Q: A lone tyrosine sits in a loop of the binding site, alongside helices bearing aliphatic and basic side chains. The target is a STAS/SEC14 domain-containing protein, possibly just one domain of it.

Target sequence: MEPVRFEKHKGRDILIVDVASGKDQAEGIAILERGEQVIKAQAPKSVLLVTNVGELRYDVNGVEAMKNYSNAITPYVRASTVLGVGGIKRVILRTITRLTGRNIMPFDDMERAKDWLAAQP

The starting design, a 70-residue minibinder: MTNEEKIKAVKKIQQELINLVFAILIEIIKKAQYDEQNKEAIRQMEEVDEPAAKIYNKLQAIIDELKAEM

The predicted pose of the binder on its target:
């Protein structure tokens, strides 16, 4: 399954950026960068997004990659969810959320994240 | 300075704040040896995040006020 893909869910197109499908840290960062490029090709404020960061290690490179991703995609995202956030990742997410003004909803489950996104206006 | 120029200057300060905050968070993570469950590191990161968010929001209020005057 492609790590960066659109899925139709309850009549809505939802973009999945599945960083957790990467086999290592470098592949996970490359998936984020691919997701960034796909998102930047979309209309402003149009993307319903799931980002799954479950296996991304939040070392220097991982934190920088997430910061750059979040900054770059903000103008294009209508609503955003994240999977795989705990511990230090939770504080990083909260910092990104507070400092960019984005509303990023954490979920434990892909289907619940997609359901929430499909219900957004 | 025009309001547009003032807004650009305040936005630049916001970006500098974001960059500084993440540099500090990275150093805390490094000191915790990347242990994502280190509760002291999490507490230290939250101590940075809270005041940074307050400063960011004050800068945003200035931007919003300048936009309202245009």

How do they fit together?

A: The binder lays two helices across a hydrophobic patch, and the loop between them reaches toward that tyrosine. Every structure and every effect on binding here is computed, not measured. Each mutant carries replacements in the binder and is compared with the parent, the best design so far.

Q: What is the net effect of E36L on binding?

A: A predicted loss. In the binder's loop, E36 forms a salt bridge with target K89 and hydrogen bonds with the backbones of target Y58 and I88. Leucine's side chain offers neither charge nor hydrogen bonding, which may be why the mutant cannot be placed reliably.

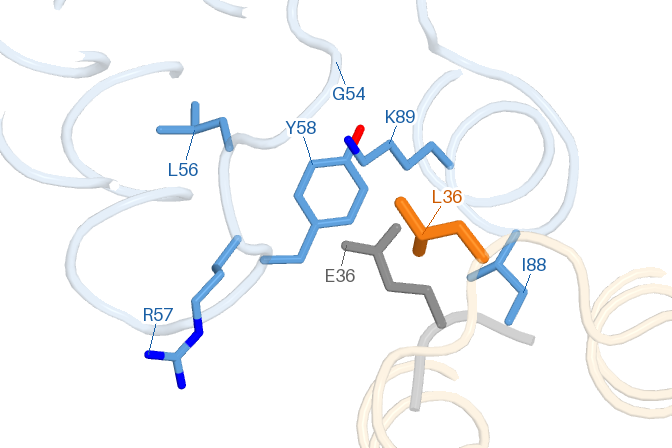
E36L, with the old side chain gray, the new one orange, and target residues including Y58, I88 and K89 blue. The close-ups each come from a single predicted structure, whose polar contacts are dashed; a bond that most other predictions lack is treated as absent in the text.

Q: Does M45E improve affinity?

A: No, predicted affinity drops. M45, on the binder's second helix, rests against target I88, V91 and I92. The mutant has no dependable binding geometry, plausibly because burying a charge among those greasy side chains is costly.

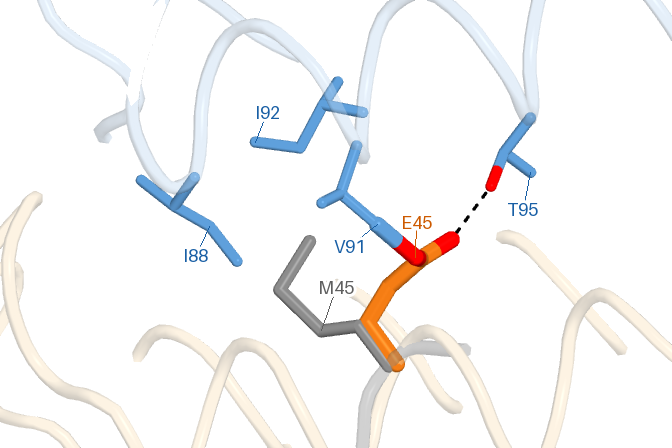
M45E beside target I88, V91 and I92.

Q: Is E36W better, worse or the same as the parent?

A: Worse, by prediction, and its position on the target is uncertain. Tryptophan, like leucine, cannot form the salt bridge to target K89, and extra bulk appears to be no substitute.

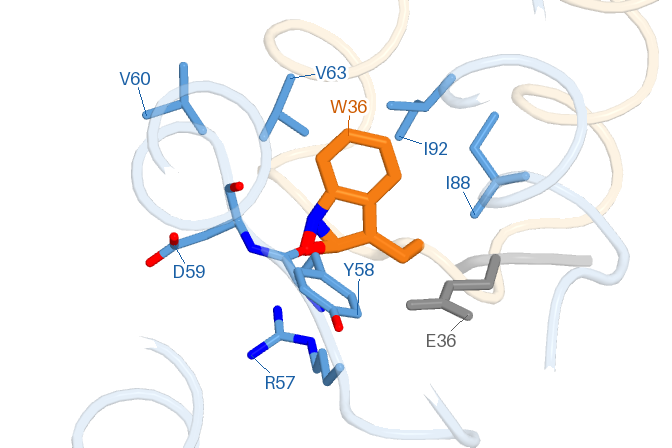
E36W with target Y58, V60 and I88.

Q: What does F22D do to binding overall?

A: It brings a computed loss. F22, on the binder's first helix, nestles among target V63, K67, T95 and I96. A short, charged aspartate probably cannot cover that largely nonpolar surface, and no trustworthy complex emerges.

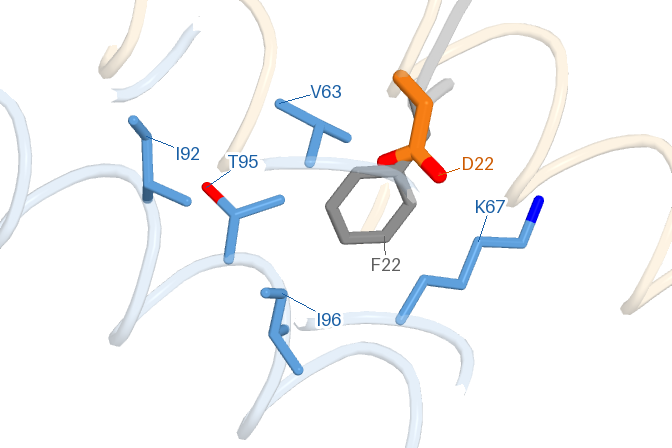
F22D among target V63, K67, T95 and I96.

Q: Does L25N/I42V raise affinity?

A: No, it is expected to fall. Binder L25 touches target I92 and T95, while binder I42 meets target G87 and I88. Both replacements remove hydrophobic surface, but they come together and the mutant docks uncertainly, so neither can be singled out.

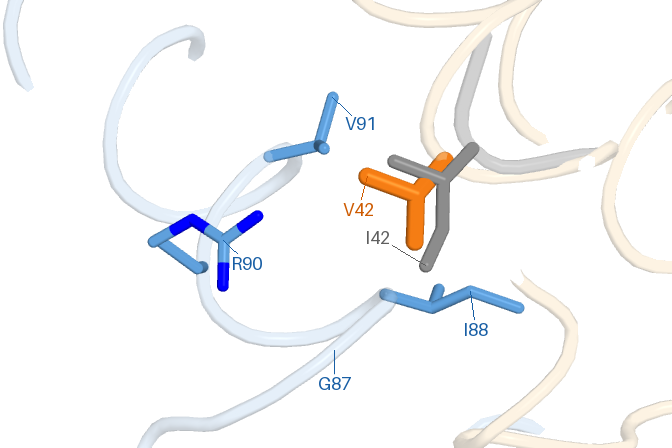
I42V near target G87, I88 and V91.

Q: How does V21I/D49N compare with the parent?

A: It is predicted to be worse. Binder V21 only grazes target T95, whereas binder D49 hydrogen bonds to it and forms salt bridges with target R94 and R98. Losing that charge could explain the result, though the larger isoleucine may contribute, and there is no reliable structure to consult.

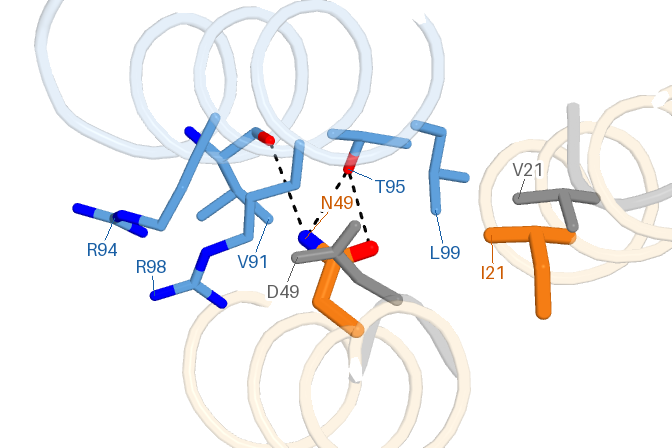
V21I/D49N with target R94, T95, R98 and L99.

Q: What is the net effect of L25Y?

A: A large predicted gain, and this mutant becomes the parent. Tyrosine keeps leucine's contacts with target I92 and T95 and adds a hydrogen bond to T95. Binder Y34 also gains contact with target V60. A ring tipped with a hydroxyl seems well suited to a spot where a greasy isoleucine adjoins a polar threonine.

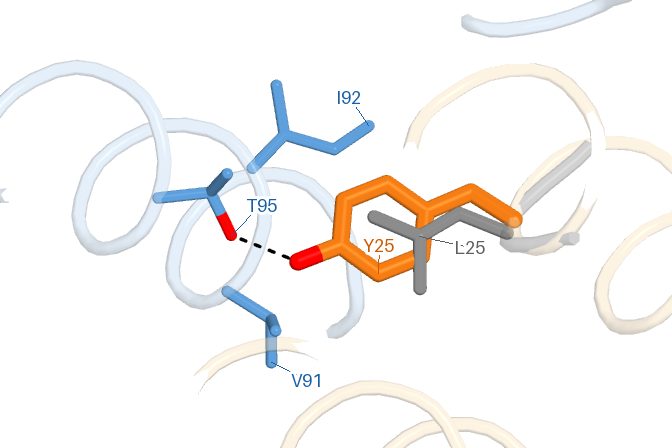
L25Y beside target V91, I92 and T95.

Q: Does I18L/E36K improve on that parent's affinity?

A: No, modelled affinity drops. Binder K36 keeps the backbone-to-backbone bond with target I88, but loses the bond to target Y58 and puts a positive charge near target K89. Repulsion is a likely factor, although binder position 18 also loses target K67, and binder A53 loses target R98.

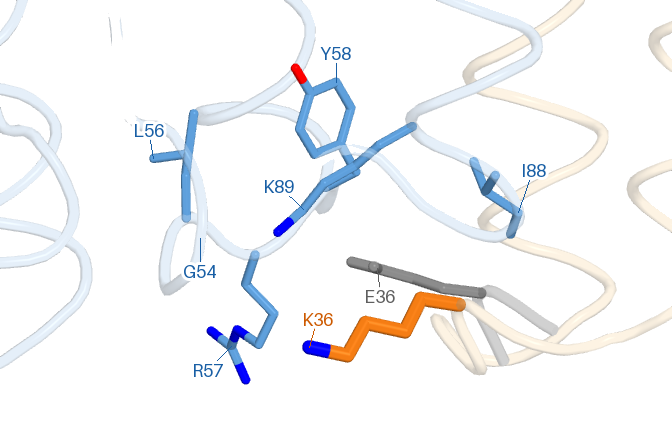
E36K with target Y58, I88 and K89.

Q: Is E36P/D49N better, worse or the same?

A: Worse in the prediction. Binder P36 touches target Y58 and retains the backbone bond to target I88, while binder N49 hydrogen bonds to target T95 and R98. Both positions lose their salt bridges, however, and packing against target I92 and I96 thins. A new bridge from binder E50 to target R98 apparently does not compensate.

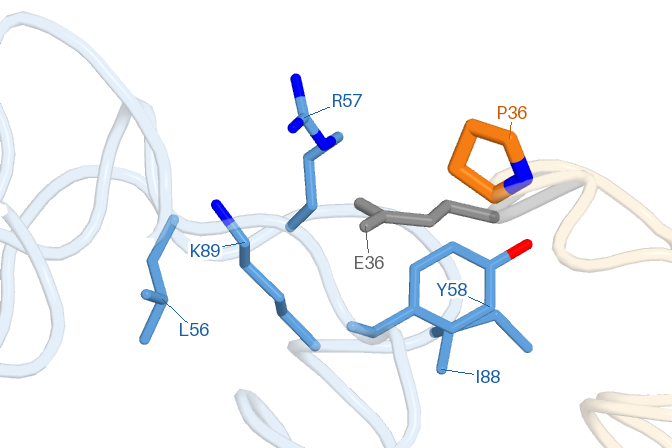
E36P beside target Y58, I88 and K89.

Q: What is the overall effect of E50R?

A: Essentially none is predicted, so the parent stays. Binder E50 only brushes target R98, and arginine finds no lasting partner. Binder D49 loses its packing against target T95, seemingly at little cost.

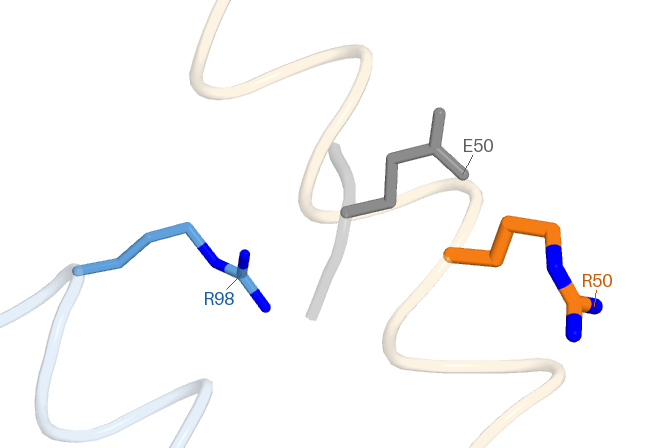
E50R near target R98.

Q: Does Y25L/I29V strengthen binding?

A: No, predicted affinity drops sharply, with no dependable placement. Restoring leucine removes the hydrogen bond to target T95 and undoes the earlier gain. Valine shortens a side chain that touches target I88, but its own effect is unresolved.

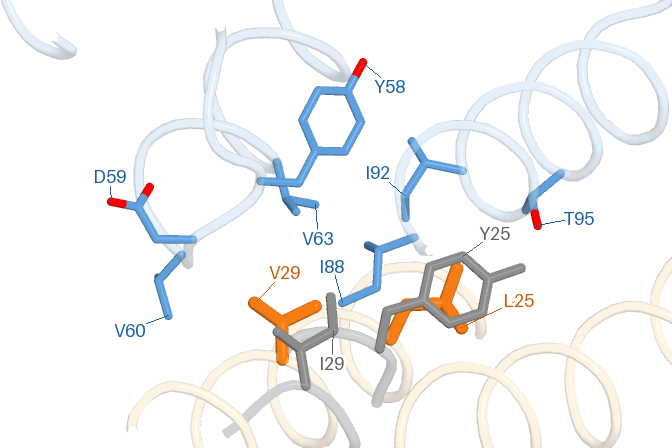
Y25L/I29V with target residues including I88, I92 and T95.

Q: Where does F22Y/I26K stand against the parent?

A: It is computed to be far worse. Binder Y22 keeps target K67 and I96 but loses V63 and I92. Binder K26 still touches target V63 and gains a salt bridge with target E64. Elsewhere, binder Y25 loses target I92, and binder E36 its bond to target Y58. Added polar groups may unsettle the hydrophobic center by more than a salt bridge repays.

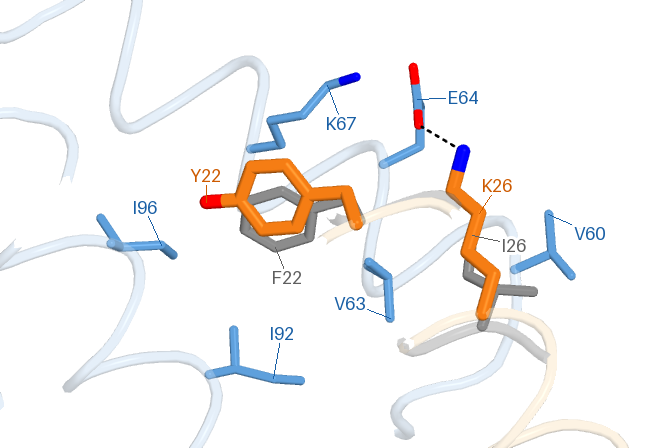
F22Y/I26K among target V63, E64, K67, I92 and I96.

Q: What net change comes from Q15T/D49W?

A: A large predicted loss. Binder position 15 gives up a glancing contact with target N71. Binder W49 lies against target T95 and R98 but lacks aspartate's hydrogen bond and salt bridge, and more distant contacts slip, including binder F22 against target I92. The tryptophan is the likelier cause, though it is not isolated.

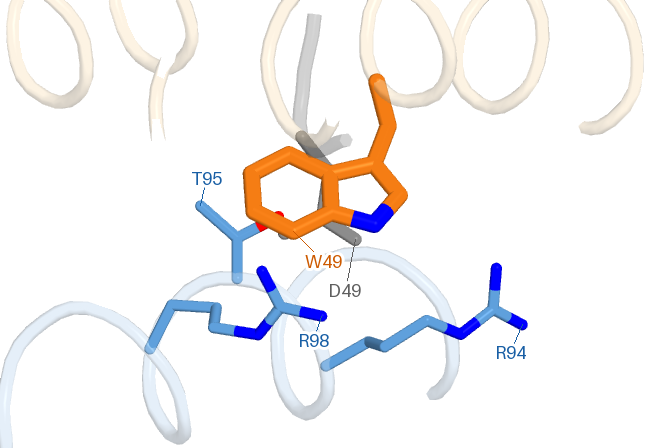
D49W beside target R94, T95 and R98.

Q: Does I26F/M45Q improve affinity?

A: No, expected affinity falls steeply. In the parent, I26 meets target V63, and M45 covers target I88, V91 and I92. Phenylalanine might crowd the first spot and glutamine might be too polar for the second, but the modelled complex is too uncertain to tell.

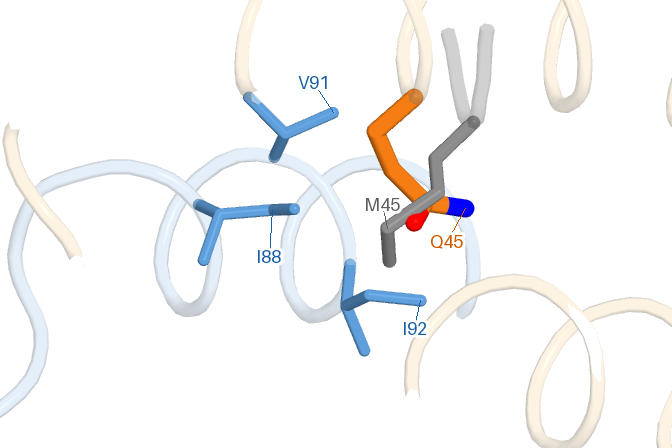
M45Q with target I88, V91 and I92.

Q: Is K39P/Y56R better, worse or the same?

A: Better, as predicted, and both replacements pass into the parent. Binder position 39 has no stable target contact either way. Binder R56, like the tyrosine, leans on target L99 and hydrogen bonds to its backbone, so the local contacts do not explain the gain. Elsewhere, binder V21 and A52 now reach target L99 and binder E50 pairs with target R98, while binder I42 loses target I88 and binder E46 its bridge to target R94.

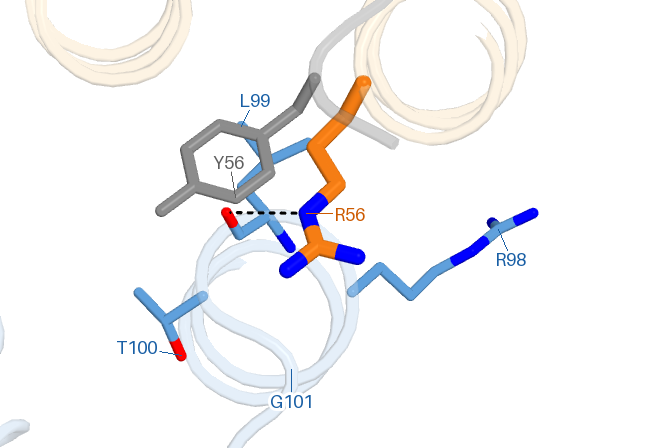
Y56R near target R98, L99 and T100.

Q: What is the net effect of I18F/V21T?

A: A predicted gain, and both replacements are kept. On the binder's first helix, F18 retains target K67 and L99 and extends to N71, I96 and T100. Binder T21 touches target L99 as valine does. Binder I26 gains contact with target E64, while binder N19 loses its hydrogen bond to target K67. The ring's wider reach plausibly helps, but the credit belongs to the pair.

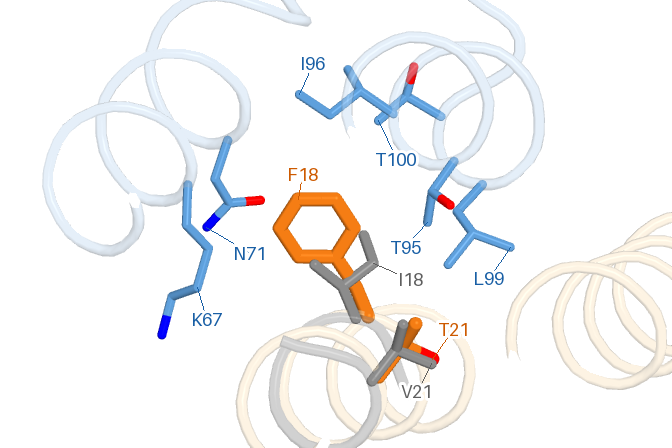
I18F/V21T among target K67, N71, I96, L99 and T100.

Q: Which design is best overall?

A: The one carrying I18F/V21T/L25Y/K39P/Y56R. It is predicted to bind far better than the starting design, with a confidently modelled interface.

Its sequence: MTNEEKIKAVKKIQQELFNLTFAIYIEIIKKAQYDEQNPEAIRQMEEVDEPAAKIRNKLQAIIDELKAEM

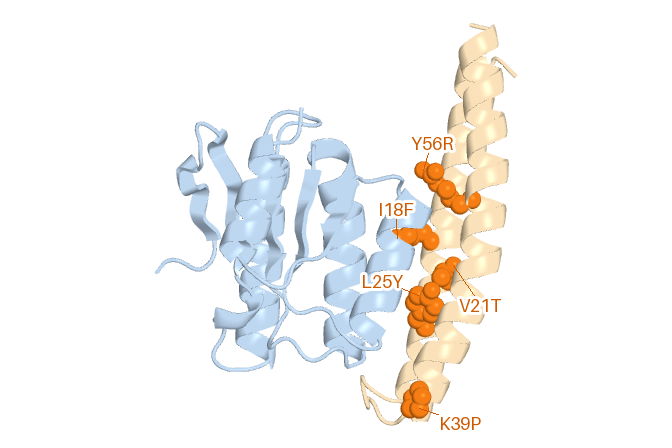
The final complex, with the target pale blue, the binder pale orange, and side chains that differ from the start as orange spheres.

Q: What does this target want from a binder?

A: The predictions favor a hydrophobic center, with binder F22, I26 and M45 covering target V63, I88, V91, I92 and I96. Tyrosine at binder position 25, which both packs and hydrogen bonds at target T95, has the clearest support as a single replacement.

Around that center they favor acids facing basic residues: binder E36 for target K89 and, on evidence from paired replacements only, binder D49 for target R94 and R98. Near target L99 they favor binder F18 and R56, each supported only together with its companion replacement, T21 and P39 respectively. Binder position 50 tolerates a charge reversal in the parent where it is tried.

They disfavor acids at binder positions 22 and 45, and hydrophobic side chains at 36. Mutants that put lysine at 36, remove the charge at 49, or add polarity at 22, 26 or 45 also fare worse, though always alongside another replacement. A new salt bridge appears to be a poor trade for lost packing in the center.